Biochemist: The target is a Talin 1-like rod-segment domain-containing protein from jawed vertebrates, possibly just one domain of it: MLFLFISSSFPLSLSPPLRDKAPGQRECDCSIDNINRCIRNIEQASLAAVSQNLASRDDISLEALQEQLTSTVQEIGYLIDPISTAARGEAAQLGHKVTQLAGYYEPLIRASVGVASKLQVHQQQMAFLDQTKTLAESALQMIYAAKEGGGNPKVWKNMGDRAKISCH

The starting binder is a nanobody: QVQLQESGGGLVQAGGSLRLSCAASGTGFSTLMLGWYRQAPGKQREWVAGITSSGGTAYADFVKGRFTISRDNAKNTVFLQMNSLKPEDTAVYYCNRLWDTISGGRSPWGKGTQVTVSS

Predicted starting complex, target first:
Amino acid sequence: MLFLFISSSFPLSLSPPLRDKAPGQRECDCSIDNINRCIRNIEQASLAAVSQNLASRDDISLEALQEQLTSTVQEIGYLIDPISTAARGEAAQLGHKVTQLAGYYEPLIRASVGVASKLQVHQQQMAFLDQTKTLAESALQMIYAAKEGGGNPKVWKNMGDRAKISCH
Amino acid sequence: QVQLQESGGGLVQAGGSLRLSCAASGTGFSTLMLGWYRQAPGKQREWVAGITSSGGTAYADFVKGRFTISRDNAKNTVFLQMNSLKPEDTAVYYCNRLWDTISGGRSPWGKGTQVTVSS
């Protein structure tokens, strides 16, 4: 029964967040946590789709949702090269740009789930939500590579390609 | 790749219980969304229950309240606890991914495990 003090409170209650880590590393870790939360939300929507319980978004048109989705994916795509560059040379800039990237994933998930909710067949809903999940998983790979000073160039190309594919 | 193998089926009287297991080998189990499906003779395969990577669950209406899906990531295993079994539950039960990202929708089916519920 006595487990809470070890798992939840240790490092953050005693020092400022940036004191224990190199510049930009804390922001990358926070961004990874945010994207993982978004992945959990898209998986929850996928479960709703497979059980035929994905609630329709009647408050907004499909066209408006597709516009929101396209715009969000474009913004993600614009950040790929800047993050790659910052990962190789500017650790503080890296944190800012990764935080900016991660911030697009909540609206991405919201728009993607909205579009899926208007598809008639749950297999189509699953396929669409899977594209969004794949983009989020690629972002995790990219952030992990960025934390290591840039890593494998193919990770950055794969993220760029997935951002373009998701628009279609 | 993750490979999945079902076990735990058998013959049971109506009202009885069984626990099915789905053992995974390979890497990546903890990130998968997994589900149980079933196919009775002459019928199409149907989804029974699903579980997300973080443990969120959903169930088909025909098993609601009787079946429980769970996972143990340390053992790379998904379970289906089947209670209050009915003859209508007689089928081959399959474990699979809810969606196969790599193949774009379809994963190969295993051999399954037979569940037979006698009246």

How does it sit?

Structural biologist: Every structure and outcome here is a computed prediction, not a laboratory measurement. Numbering runs sequentially along each chain, without an antibody scheme. The nanobody lies against helices. Its CDR2 meets target R40, E43 and L47, while M33 in CDR1 rests on target E43 and S46. Framework W47 covers target V50 and S51, and CDR3 reaches target M126, A127 and D130.

Biochemist: In CDR2, T52 lies against target E43 and L47, and S53 hydrogen-bonds to E43 through backbone and side chain. What do T52->L and S53->G do?

Structural biologist: Computed binding goes down sharply. No reliable pose emerges, so crowding by leucine and loss of the serine hydroxyl are only possible explanations.

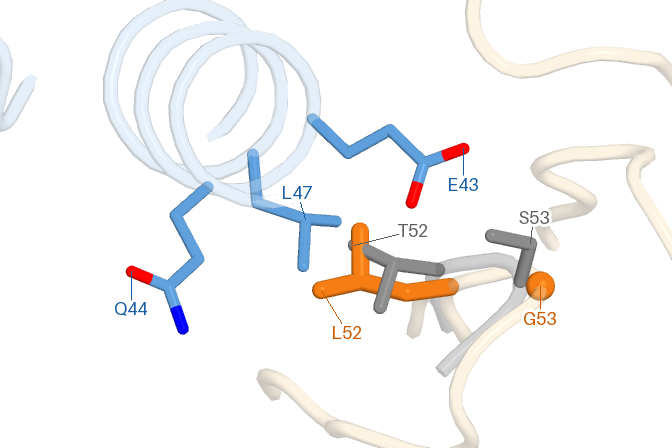
T52->L and S53->G near target E43, Q44 and L47, with old side chains gray, new ones orange and target residues blue. Only one of the repeated predictions is pictured each time, with dashes for its possible hydrogen bonds; the text goes by what most predictions agree on, which may be fewer bonds.

Biochemist: And T52->G alone, removing the side chain beside target E43 and L47?

Structural biologist: It is predicted to bind worse. Glycine hardly reaches either residue, and a new contact between binder M33 and target L47 apparently fails to compensate.

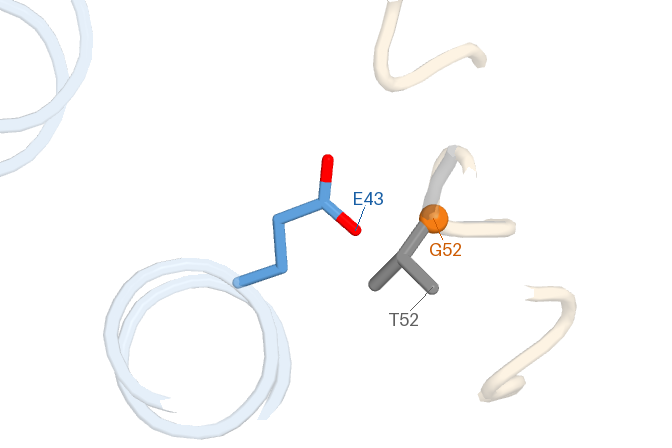
T52->G beside target E43, with the old binder laid onto the new pose.

Biochemist: In CDR3, W99 contacts target M126, A127 and D130. How does W99->A fare?

Structural biologist: It comes out ahead in the prediction and enters the parent sequence. Alanine still touches M126 and D130, though binder T101 loses its hydrogen bond to D130. The contacts don't explain the gain; perhaps tryptophan is too bulky to sit comfortably here.

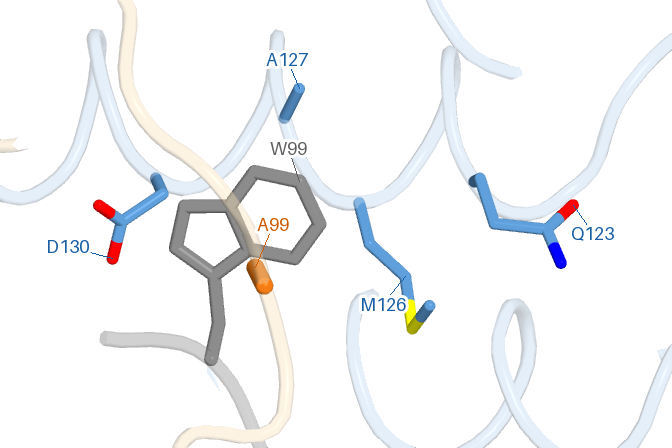
W99->A with target Q123, M126, A127 and D130.

Biochemist: What about S53->T, at the serine that hydrogen-bonds to target E43?

Structural biologist: Computed binding is about level, so serine stays. Threonine keeps both hydrogen bonds and adds packing against E43, suggesting that the shared hydroxyl and backbone matter more than an extra methyl.

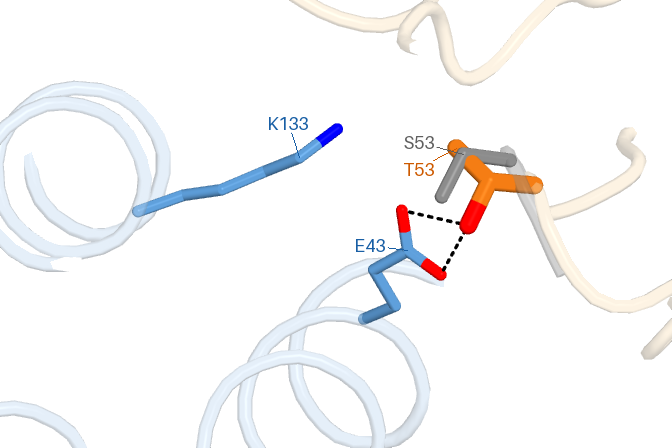
S53->T with target E43 and K133.

Biochemist: T101 in CDR3 still leans on target D130. What does T101->H do?

Structural biologist: The prediction hardly moves, and threonine is retained. Histidine contacts target Q123 and M126 instead, while binder L98 gains target V50, plausibly an even trade.

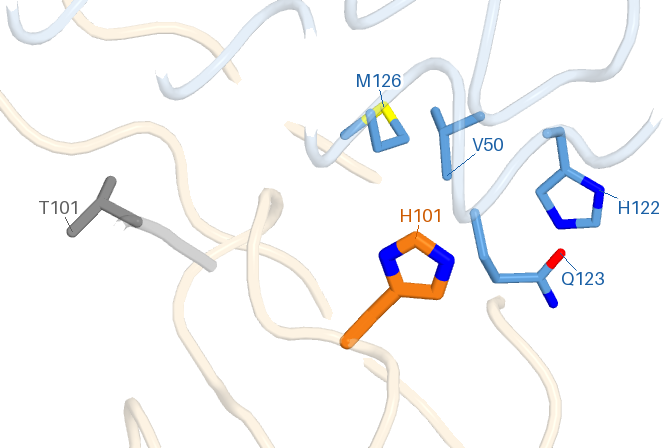
T101->H with target V50, H122, Q123 and M126, the old binder overlaid on the new pose.

Biochemist: Nearby, binder L98 only grazes target L47, V50 and M126. And L98->I?

Structural biologist: That is computed to be unfavorable, although isoleucine settles against V50 and M126 and binder M33 gains target L47. The added contacts leave the loss unexplained; branching closer to the backbone may suit this loop poorly.

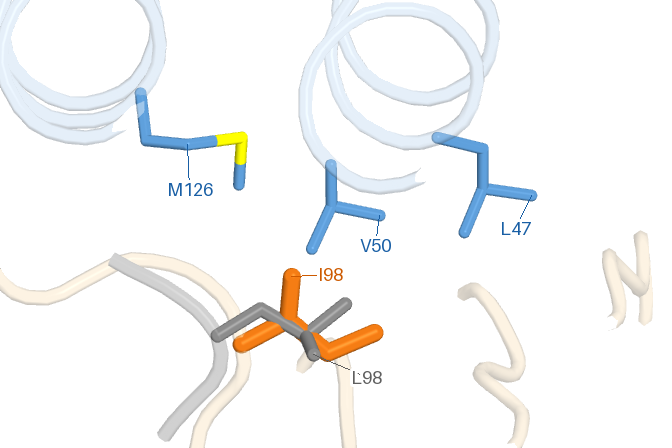
L98->I with target L47, V50 and M126.

Biochemist: Binder M33 touches target E43 and S46, T52 touches E43 and L47, and A58 in CDR2 touches L47. What happens with M33->V, T52->A and A58->V together?

Structural biologist: The design falls far behind in the prediction. Positions 52 and 58 keep their partners and binder L98 gains target V50, but V33 loses target S46. Methionine's reach may matter, though this trial cannot apportion blame.

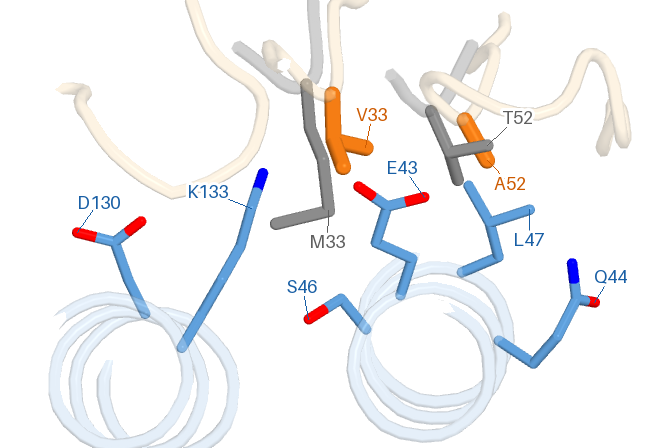
M33->V and T52->A among target residues including E43, S46 and L47.

Biochemist: In CDR2, S54 contacts target R40 and hydrogen-bonds to E43. What if S54->F accompanies T52->G, at the threonine against target E43 and L47?

Structural biologist: Computed binding goes up, and both substitutions join the parent sequence. F54 lies against R40 and E43, with a backbone hydrogen bond to E43. G52 makes little contact, and binder M33 gains target L47. The ring probably covers the hydrocarbon stretches of those charged side chains. Since T52->G alone is unfavorable in the starting design, the gain likely comes from phenylalanine or from the pairing.

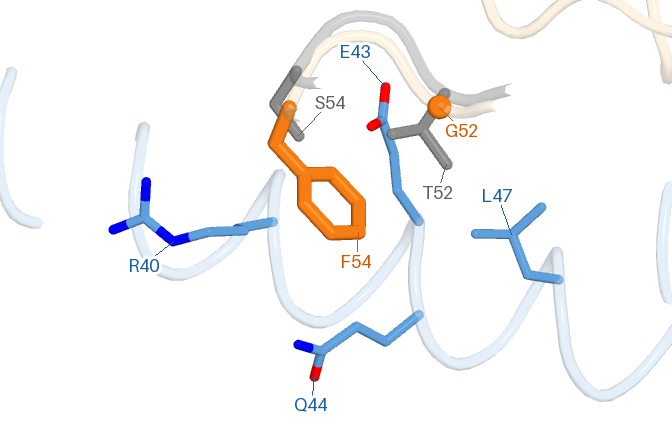
S54->F and T52->G with target R40, E43, Q44 and L47.

Biochemist: G56 in CDR2 just brushes target L47, while G28 in CDR1 and R106 in CDR3 have no persistent target contact. How about G28->N, G56->D and R106->K?

Structural biologist: This design is predicted to bind better, and all three carry forward. D56 forms a salt bridge with target R40 and both hydrogen-bonds and packs with target Q44, although binder F54 loses its backbone hydrogen bond. N28 and K106 find no steady partner. Charge pairing at D56 is a plausible explanation, but no trial isolates it.

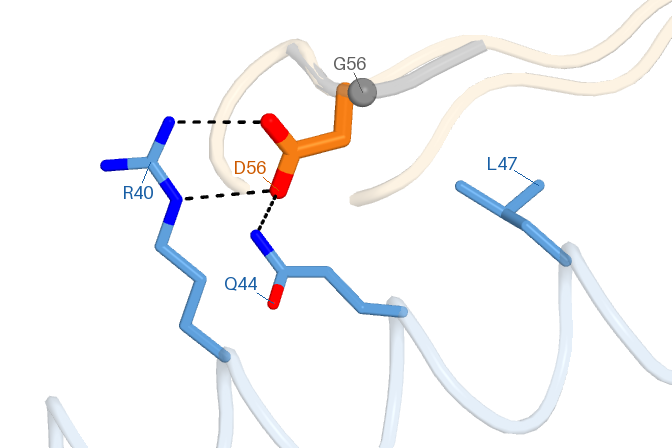
G56->D with target R40, Q44 and L47.

Biochemist: Binder M33 now spans target E43, S46 and L47. G52 skims E43 and L47, and T101 skims target D130. What of M33->V, G52->A and T101->L?

Structural biologist: The combination is far inferior by the score. V33 retains only E43, A52 also meets E43, and L101 reaches target Q123. Losing methionine's coverage of the helix is again a suspect, among simultaneous changes.

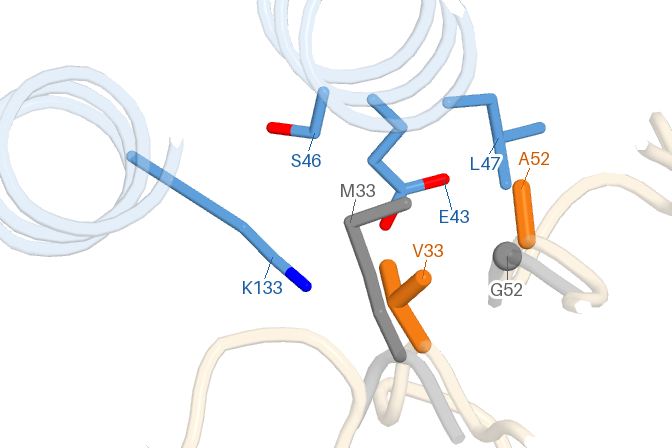
M33->V and G52->A with target E43, S46, L47 and K133.

Biochemist: Binder A58 rests on target L47, and binder L98 now on target M126. What follows from A58->L and L98->K?

Structural biologist: Computed binding drops steeply. L58 still contacts L47, but K98 scarcely reaches target S46 and M126. A charge in these largely nonpolar surroundings could be costly, as could extra bulk at 58.

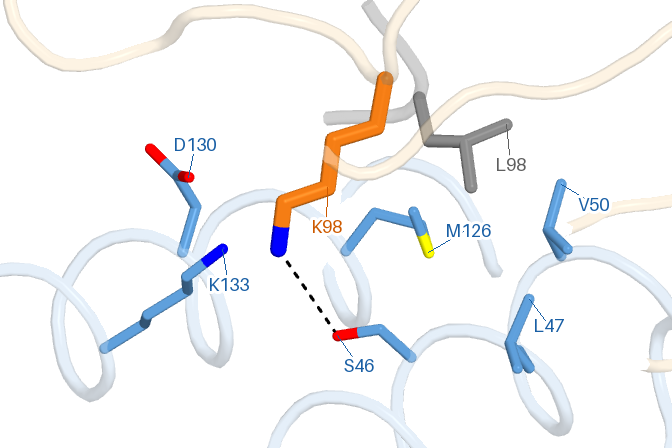
L98->K among target residues including S46, L47, V50 and M126.

Biochemist: Binder F54 now covers target N36, I39, R40 and E43, while T57 in the same loop lightly touches target L47. How do F54->Q and T57->L fare?

Structural biologist: They come out behind in the prediction. Q54 hydrogen-bonds to the N36 backbone and keeps R40, but loses I39 and E43. L57 remains peripheral, and binder D56 adds packing against R40. The new polar contact probably cannot replace the ring's broad surface.

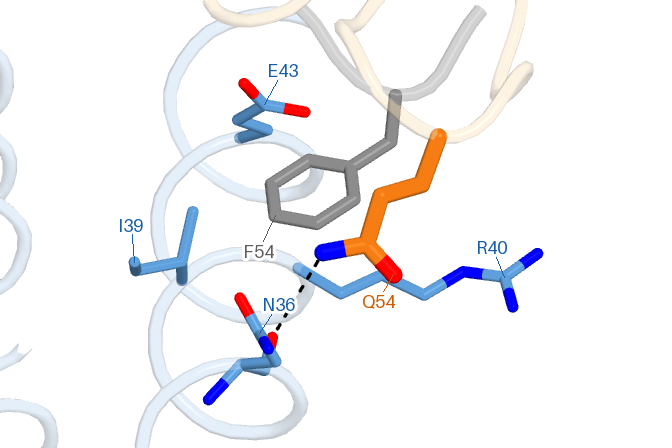
F54->Q with target N36, I39, R40 and E43.

Biochemist: L32 in CDR1 makes only glancing contact with target K133. And L32->I?

Structural biologist: Predicted binding is essentially unchanged, so leucine stays. Isoleucine is just as marginal to K133, which probably explains the indifference.

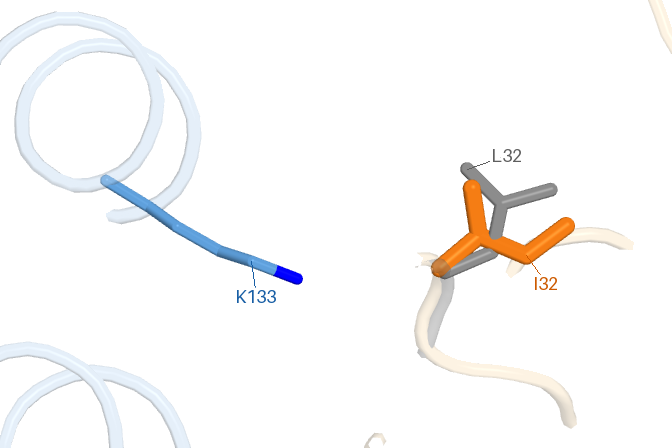
L32->I beside target K133.

Biochemist: Consider M33->Y, G52->A and I102->G. The methionine covers target E43, S46 and L47, the glycine grazes E43 and L47, and I102 in CDR3 has no stable target partner.

Structural biologist: That is computed to be strongly unfavorable. Y33 keeps E43 and S46 but exchanges L47 for target K133. A52 contacts E43 and L47, and G102 remains unengaged. Tyrosine may fit less well than flexible methionine. However, every trial altering M33 also puts alanine at 52, so their effects cannot be separated.

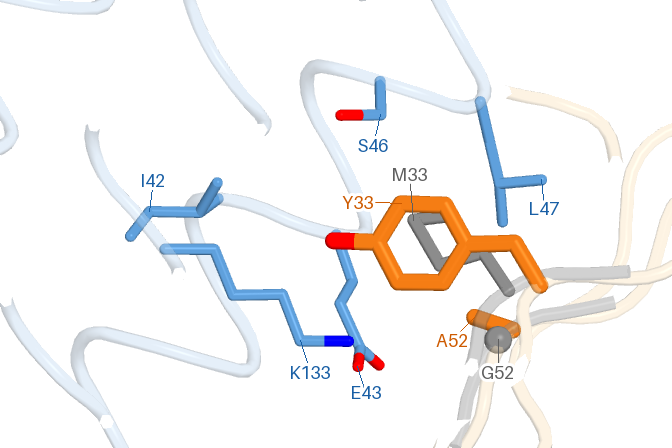
M33->Y and G52->A with target I42, E43, S46, L47 and K133.

Biochemist: What about S53->T with F54->G? The serine hydrogen-bonds to target E43, and the ring lies across target N36, I39, R40 and E43.

Structural biologist: The pair is predicted to bind worse. T53 preserves the hydrogen bonds and packs against E43, but G54 only brushes E43, and binder D56 loses its salt bridge to R40. Given the earlier neutral result for S53->T, the missing ring is the likelier cause.

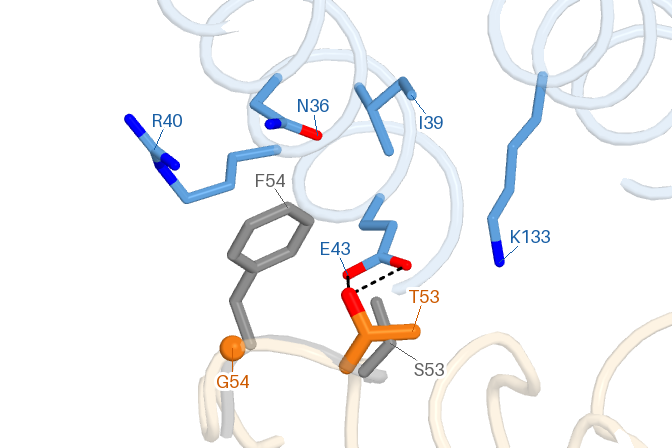
F54->G and S53->T with target N36, I39, R40, E43 and K133.

Biochemist: And F54->Q by itself, replacing the ring on that same patch?

Structural biologist: Computed binding goes down a long way. Glutamine keeps only target R40. This isolates position 54 and supports the inference that broad aromatic packing matters there. The contacts don't establish why the loss is milder alongside T57->L.

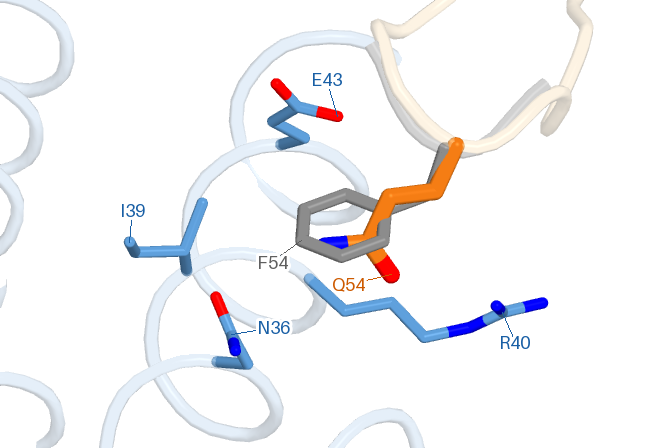
F54->Q beside target N36, I39, R40 and E43.

Biochemist: Binder G50 in CDR2 hardly contacts target L47, and R97 in CDR3 only skims target D130. What do G50->Q and R97->I do?

Structural biologist: They finish far behind in the prediction. The nanobody adopts a different pose, with Q50 hydrogen-bonding to target S71 and I97 lacking a steady contact. Glutamine may not fit the original interface, or arginine may help shape CDR3.

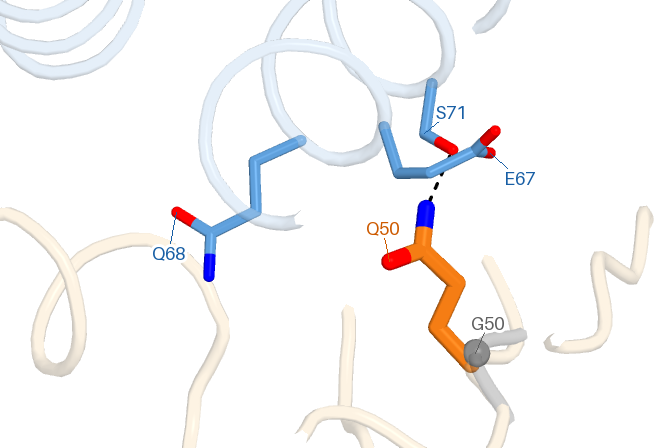
G50->Q with target E67, Q68 and S71, the old binder superimposed on the new pose.

Biochemist: Which design is best overall?

Structural biologist: The one carrying G28->N, T52->G, S54->F, G56->D, W99->A and R106->K. It is predicted to bind far better than the start, with a confidently modelled interface: QVQLQESGGGLVQAGGSLRLSCAASGTNFSTLMLGWYRQAPGKQREWVAGIGSFGDTAYADFVKGRFTISRDNAKNTVFLQMNSLKPEDTAVYYCNRLADTISGGKSPWGKGTQVTVSS

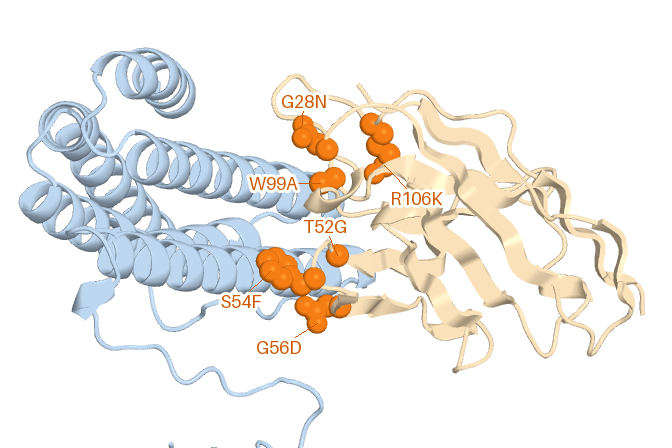
The whole final complex, with the target pale blue, the binder pale orange and side chains that differ from the start as orange spheres.

Biochemist: So what does this target want from a binder?

Structural biologist: The predictions favor a CDR2 fitted to the helix bearing target R40, E43 and L47. That means an aromatic ring at binder position 54, serine or threonine at 53 to hydrogen-bond with E43, and probably aspartate at 56 for target R40 and Q44. Glycine at 52 is favored only in company with F54.

The best design also keeps flexible M33 across that helix and small A58 against target L47. Its CDR3 places nonpolar L98 on target M126, beside a small alanine at 99. Binder W47 covers target V50 and S51, and binder T31 makes a backbone hydrogen bond to target K133, though no trial tests either.

The predictions argue against removing the ring at 54, tryptophan at 99 and isoleucine at 98. Less certainly, because the substitutions come in groups, they favor keeping methionine at 33 and the hydroxyl at 53, and avoiding bulk at 50, 52 and 58 or a charge at 98.